The target is a DUF3467 domain-containing protein: MENKESKIEIEVGSEVVGGKYSNLAVISHNENEFIMDFIFAHPPKGKVNARVIMSPSHAKQFLKALKENVEKYEQKTGDTKKPPEPPAIGIEFSKN

The starting design is a 64-residue minibinder: QRWEHPVIYEGRIYSVVVIKEGDRFDLEAVILPGQEPGISEEELEAHKEFIKAVVLALVKAELN

The two are predicted to dock like this:
């Protein structure tokens, strides 16, 4: 009997394939969820490009994963205080 | 009522304290310690004013 497995399908919609630049983030939580608002600010205007909601346990692991990746970046380049530049074209978000 | 929102803006982290009394909101923004601002005091104050406006807009949107 052959093993029947679901195929993993990851969709990257056209609105997100290029990514969204963020220079401002607001972090908040309620009793059940953490909310991260990613904003592109061009004073006097700003646009919330993404609101990401995650469980408290997921947020805790997100913090850990991000810290680890930033540490790897710093080992190679040494400086994260510089304001970020717009992301480059060619970012991959899916794996088959 | 009083609470705090961490805010990251252009590589700097701030704490925005929101105080609500009835229908009134008072906000204060403070850059967290241990950071070199890398901008003038005038520019830092402009950033804080903008950050407060952003947080206020988000808070009002959640109430409606």

The site consists mostly of target strands. The binder's first strand pairs with the stretch from Asn23 to Ser28, while its helix covers target Leu24 and Val26, reaching the Pro43 and Pro44 loop on one side and Arg51 on the other. All structures and effects described here are computed, not measured. Each design is compared with the baseline, the best design so far.

Binder His5 rests on target Val26, and binder Phe50 on Leu24, Ala41, Pro43, Pro44 and Lys45. Is a design with p.His5Lys and p.Phe50Tyr worse at binding than the start?

Result: No, it is predicted to be better and becomes the baseline. Lys5 adds a hydrogen bond to target Ser28, and Tyr50 one to the Lys45 backbone, although contacts with Asn23 and Pro44 disappear. Either new bond could explain the gain.

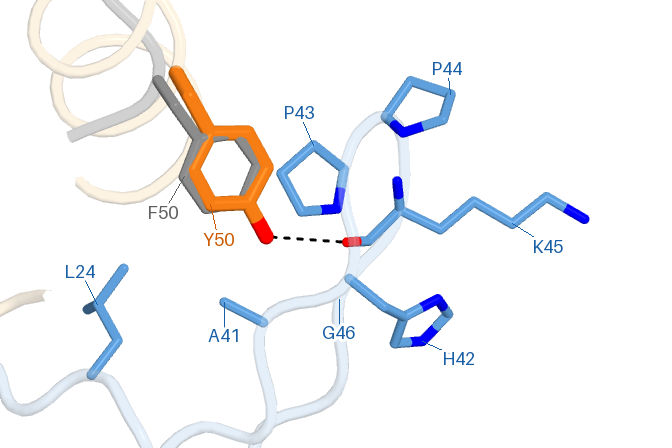
The p.Phe50Tyr site, with the old side chain gray, the new one orange, and target residues including Leu24, Pro43 and Lys45 blue. Here and below, any dashes link polar atoms that lie close in one sampled model; some don't hold up in repeat predictions, and the text doesn't count them.

Binder Val54, on the helix, sits against target Leu24. Would p.Val54Arg compromise the binder's hold?

Result: Yes, severely, by prediction. No reliable bound arrangement emerges, plausibly because a long, charged side chain suits this hydrophobic spot poorly.

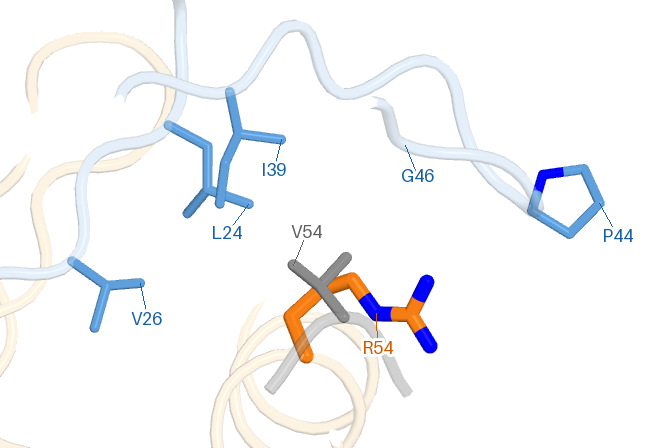
The p.Val54Arg substitution with target Leu24, Val26 and Ile39.

Binder Ile8 pairs with target Ala25, while Tyr50 lies among target Leu24, Ala41, Pro43 and Lys45. Should p.Ile8Met and p.Tyr50His go into affinity maturation?

Result: No; they greatly undermine predicted binding. The binder shifts, regaining target Asn23 and touching Ile27 through Met8, but His50 keeps only Pro43. The smaller ring may fill this space poorly, though Met8 could share the blame.

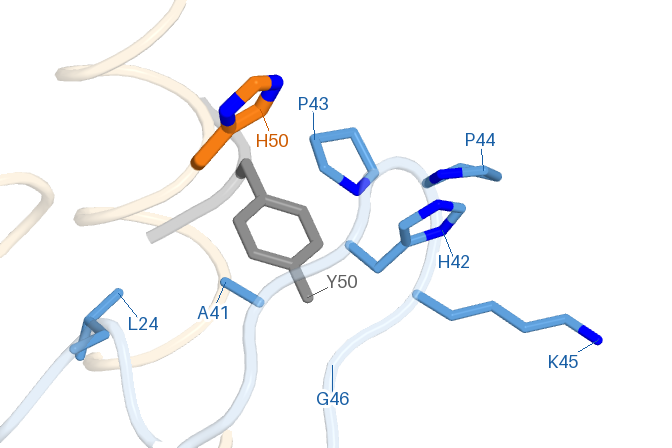
The p.Tyr50His substitution with target Leu24, Ala41, Pro43 and Lys45.

Binder Glu10, in a loop, only grazes target Asn23. Is the p.Glu10Thr design worse at binding than the baseline?

Result: No, it is predicted to be about equivalent, and the baseline stands. Threonine also just brushes Asn23, so little appears to be at stake.

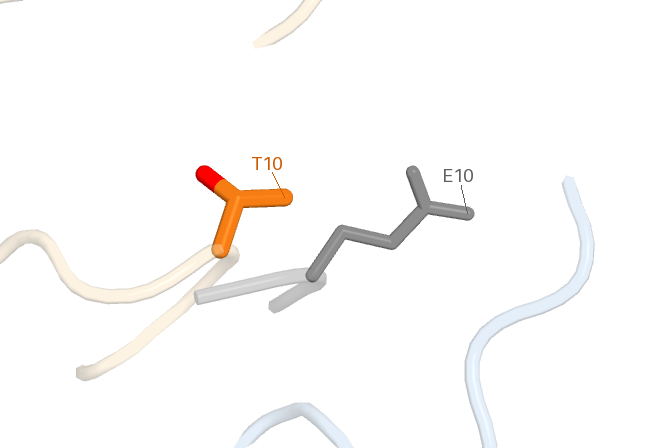
The p.Glu10Thr substitution, with no target residue near enough to draw.

Binder Glu10 remains at the fringe of target Asn23, and Glu62 on the helix forms a salt bridge with target Arg51. Would p.Glu10Arg with p.Glu62Asp loosen the hold?

Result: Unlikely; the modelled hold tightens, and both join the baseline. Arg10 stays peripheral and the shorter Asp62 keeps the bridge. These contacts do not reveal which substitution helps.

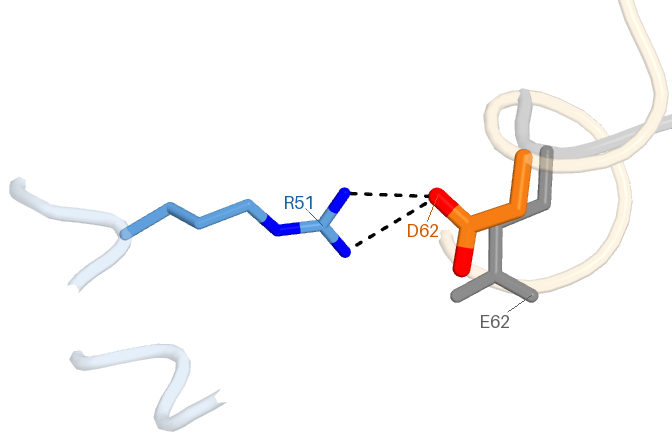
The p.Glu62Asp substitution beside target Arg51.

Binder Arg12, on the second strand, has no lasting target contact, whereas Tyr50 bonds to the target's Lys45 backbone. Do p.Arg12Pro and p.Tyr50Met belong in affinity maturation?

Result: No; computed binding falls sharply. The binder moves, and Met50 keeps target Leu24 and Ala41 but loses Pro43 and Lys45. That loss may be responsible, and proline may also disturb the binder's own sheet.

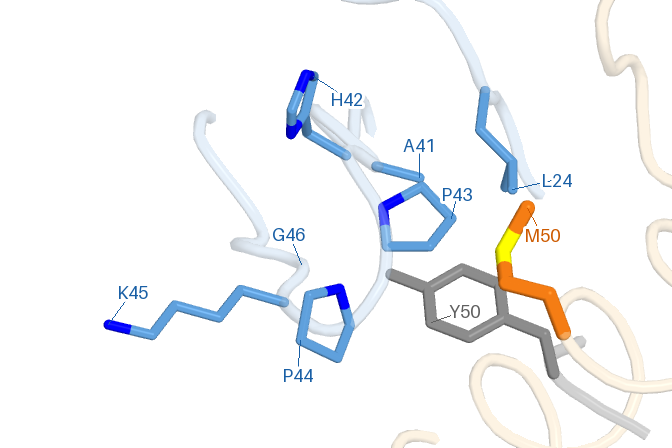
The p.Tyr50Met substitution with target Leu24, Ala41, Pro43 and Lys45.

Binder Pro6 makes a backbone hydrogen bond with target Ile27, and binder Leu58 leans on Val26 and Asp37. Is a design with p.Pro6Arg and p.Leu58Phe a weaker binder?

Result: Yes, it is predicted to be weaker. Arg6 preserves the backbone bond, while Phe58 leaves target Val26 and lies against Asp37, Ile39, Val48 and Arg51. The ring may fit less well despite its wider reach, but its effect is not isolated.

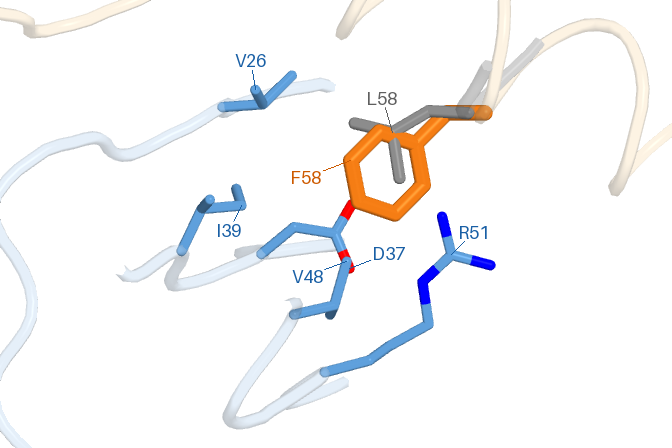
The p.Leu58Phe substitution with target Val26, Asp37, Ile39, Val48 and Arg51.

Binder Pro6 still pairs with target Ile27, while binder Arg12 and the helix residue Glu41 lack stable target contacts. Would p.Pro6Tyr, p.Arg12Tyr and p.Glu41Phe compromise the hold?

Result: Unlikely; it is expected to tighten, and all three enter the baseline. The binder repositions, with Tyr6 keeping the backbone bond and the other two still off the interface. Removing proline might regularize the strand, but the contacts leave the gain unexplained.

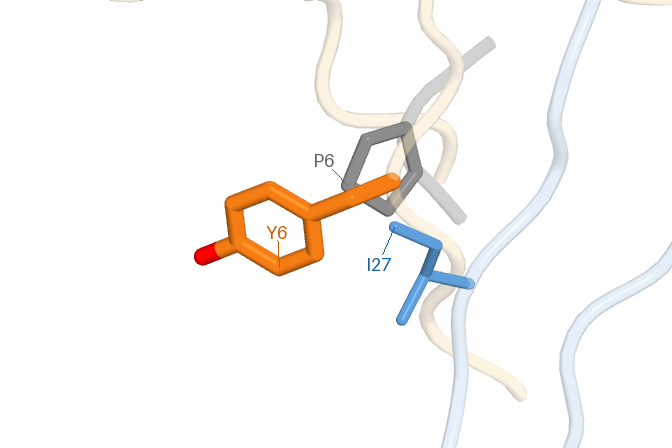
The p.Pro6Tyr substitution beside target Ile27.

Neither Tyr12 nor Leu44, on the binder's helix, consistently meets the target. Should p.Tyr12Gln and p.Leu44Lys go into affinity maturation?

Result: Optional; predicted binding seems unaffected, and neither is kept. The new residues likewise make no regular contact.

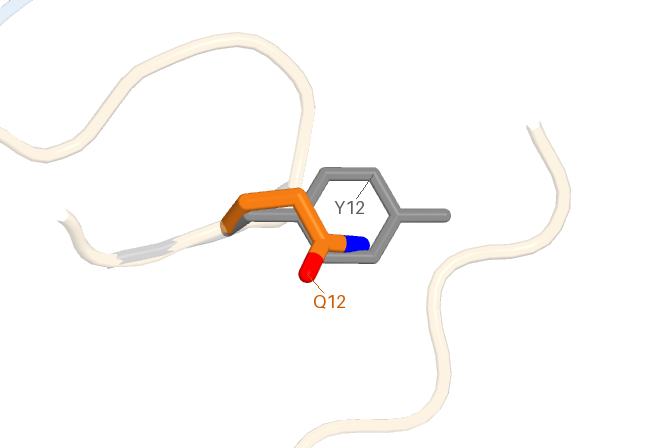
The p.Tyr12Gln substitution, with the old binder overlaid on the new pose and no target residue within drawing range.

Binder Tyr12 and the loop residue Pro37 lie off the interface, while Tyr50 bonds to target Lys45. Is a design with p.Tyr12Arg, p.Pro37Glu and p.Tyr50Phe worse at binding?

Result: Yes, it is computed to be worse. In a shifted pose, Glu37 skims target Lys81, and Phe50 retains Leu24, Ala41 and Pro43 but loses Lys45. The missing hydroxyl is a plausible cause, though the other substitutions may contribute.

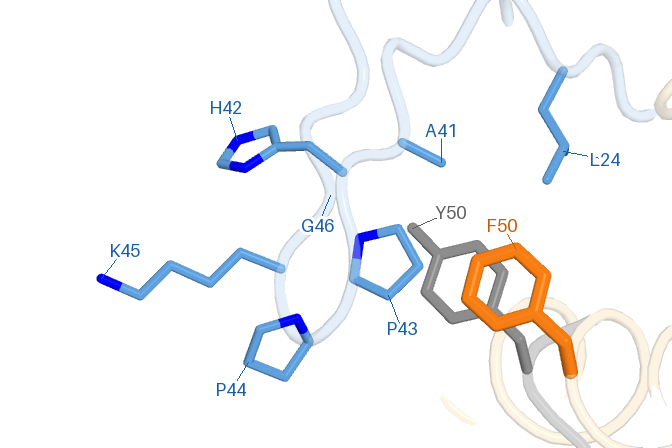
The p.Tyr50Phe substitution with target Leu24, Ala41, Pro43 and Lys45.

Binder Val7 nestles against target Leu24 and Val26, binder Val54 also meets Leu24, and Tyr12 has no regular target partner. Would p.Val7Trp, p.Tyr12Val and p.Val54Leu weaken the hold?

Result: Yes, the predicted hold suffers greatly. The binder cannot be placed with confidence; enlarging both valines may overcrowd the area around target Leu24.

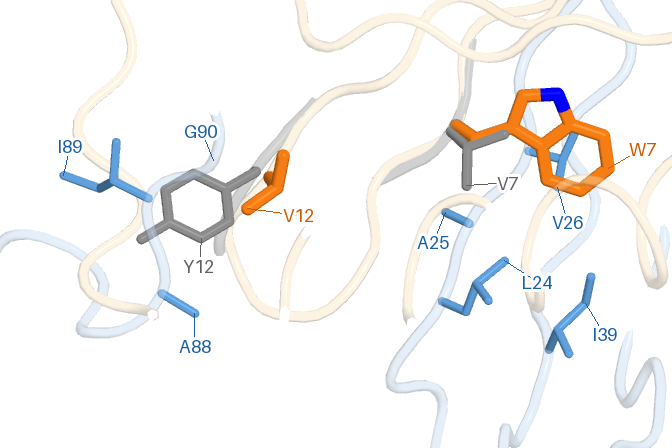
The p.Val7Trp and p.Tyr12Val substitutions overlaid on the earlier pose, with target residues including Leu24, Val26 and Ile89.

Binder Tyr6 pairs with target Ile27 through its backbone. Should p.Tyr6Thr go into affinity maturation?

Result: Yes; it boosts predicted binding and joins the baseline. The binder shifts while keeping the same bond. No new contact explains the gain, but beta-branched threonine favors strands and may steady the pairing.

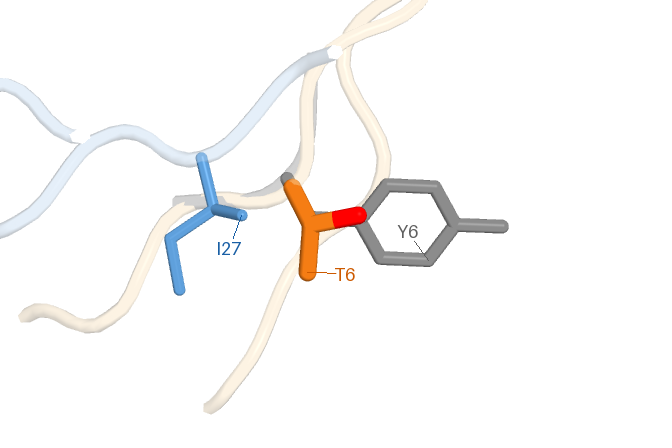
The p.Tyr6Thr substitution beside target Ile27.

Binder Val7 touches both Leu24 and Val26 of the target. Is the p.Val7Leu design worse at binding than the baseline?

Result: Yes, it is predicted to be far worse. Leu7 keeps Val26 but loses Leu24. As both side chains are hydrophobic, valine's compact shape is probably what matters.

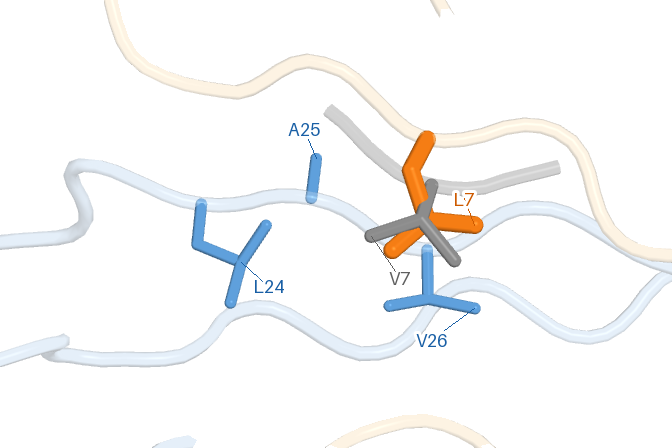
The p.Val7Leu substitution with target Leu24, Ala25 and Val26.

Binder Lys5 lies against target Val26 and hydrogen-bonds to Ser28, while binder Arg10 hardly reaches Asn23. Would p.Lys5Arg with p.Arg10Pro compromise the hold?

Result: Yes, a large loss is expected. Arg5 keeps the packing without the hydrogen bond, Pro10 grazes target Ile89, and binder Tyr9 gains Ala41. The lost bond, a stiffened loop, or both could be responsible.

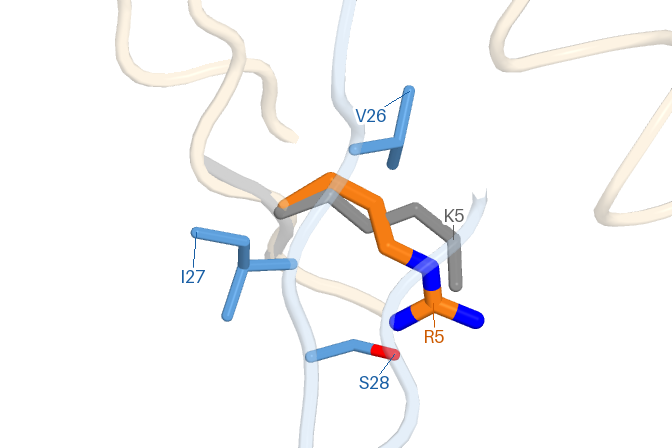
The p.Lys5Arg substitution with target Val26, Ile27 and Ser28, the old binder overlaid on the new pose.

Binder Val7 spans target Leu24 and Val26. Does p.Val7Trp alone merit a place in affinity maturation?

Result: No; modelled binding drops steeply, and no dependable pose is found. This substitution is damaging even by itself, presumably because the indole is too bulky for the space.

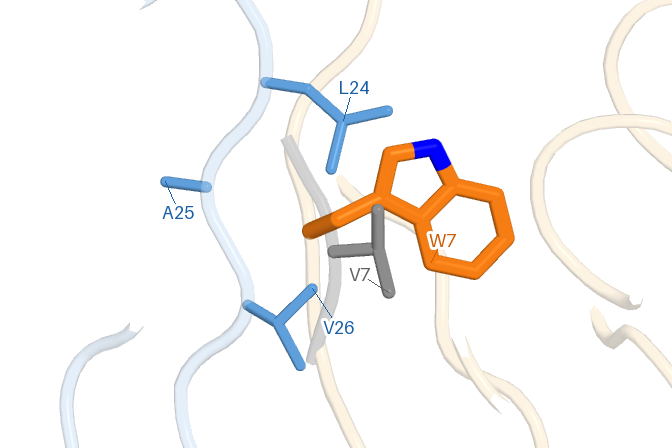
The p.Val7Trp substitution overlaid on the earlier pose, with target Leu24, Ala25 and Val26.

Binder Tyr50 contacts target Leu24, Ala41, Pro43 and Lys45. Is the p.Tyr50Leu design a weaker binder?

Result: Yes, it is predicted to be weaker. The binder moves and Leu50 touches only Pro43. This single substitution suggests that hydrophobicity cannot replace tyrosine's reach and hydrogen bond.

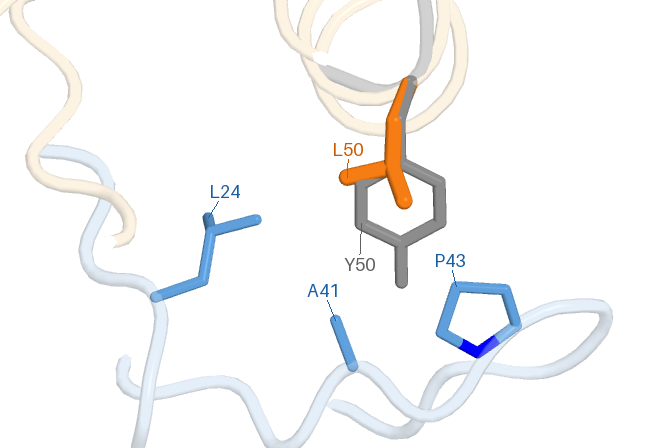
The p.Tyr50Leu substitution with target Leu24, Ala41 and Pro43, the old binder overlaid on the new pose.

On the binder, Glu4 brushes target Ser28, Ile8 pairs with and rests on target Ala25, and Asp62 bridges to target Arg51. Would p.Glu4Thr, p.Ile8Phe and p.Asp62Gln loosen the hold?

Result: Yes, the computed hold is much weaker. In the altered pose, Thr4 stays marginal, Phe8 keeps the backbone bond without the packing, and neutral Gln62 scarcely meets Arg51. Losing the salt bridge or the Ala25 packing could account for the drop.

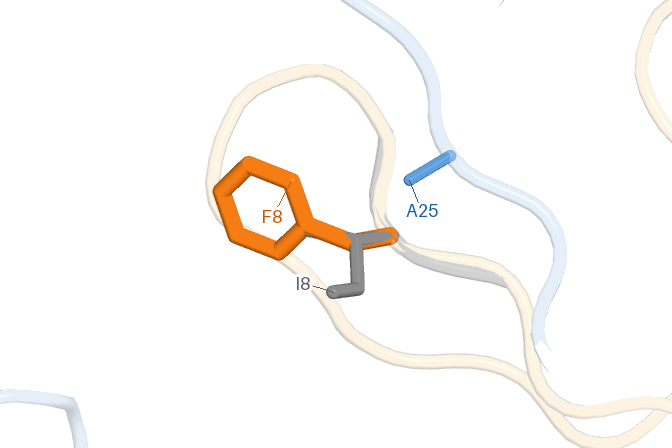
The p.Ile8Phe substitution with target Ala25, the old binder overlaid on the new pose.

Binder Arg10 lightly touches target Asn23, and binder Leu58 covers Val26 and Asp37. Should p.Arg10Gln and p.Leu58Asp go into affinity maturation?

Result: No; they are predicted to undermine binding badly. Gln10 remains peripheral. Asp58 gains a salt bridge with target Arg51, but gives up Val26 and puts a negative charge beside Asp37, which likely costs more than the bridge returns.

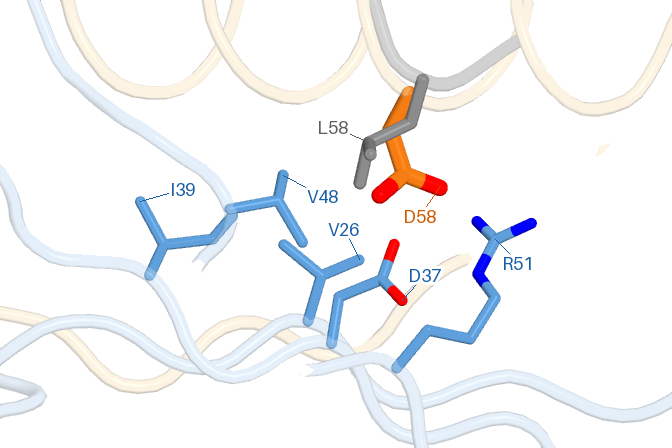
The p.Leu58Asp substitution with target Val26, Asp37 and Arg51.

The best design overall carries p.His5Lys, p.Pro6Thr, p.Glu10Arg, p.Arg12Tyr, p.Glu41Phe, p.Phe50Tyr and p.Glu62Asp. It is predicted to bind far better than the start, with a confidently modelled interface.

Its sequence is: QRWEKTVIYRGYIYSVVVIKEGDRFDLEAVILPGQEPGISFEELEAHKEYIKAVVLALVKADLN

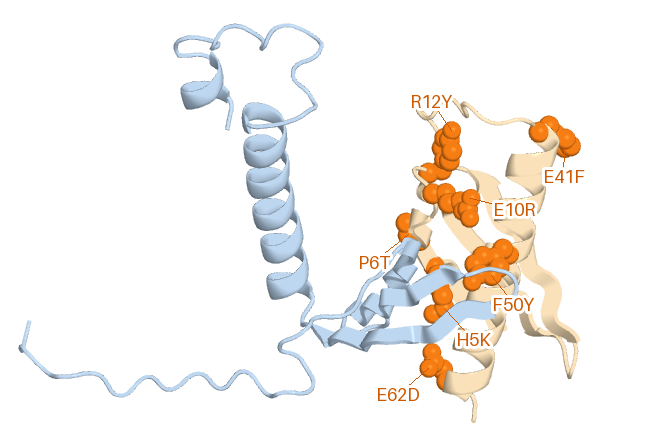
The final complex, with the target pale blue, the binder pale orange, and side chains that differ from the start as orange spheres.

What does this target want from a binder? The predictions favor a strand whose positions 6 and 8 pair with the backbones of target Ile27 and Ala25, with beta-branched threonine and isoleucine doing best. Lysine at binder position 5 adds a hydrogen bond to target Ser28. Over target Leu24 and Val26, they favor modest aliphatic side chains: valine at binder position 7, valine at 54 and, on less direct evidence, leucine at 58. Flanking these, they favor tyrosine at 50, which combines ring packing with a bond to the target's Lys45 backbone, and an acidic residue at 62 facing target Arg51.

The predictions argue against enlarging binder Val7, even to leucine, against charge at 54 or an acid at 58, and against replacements for Tyr50 that give up its packing or hydrogen bond. Binder positions 10 and 12 tolerate more variety, although proline at either appears only in designs predicted to bind far worse.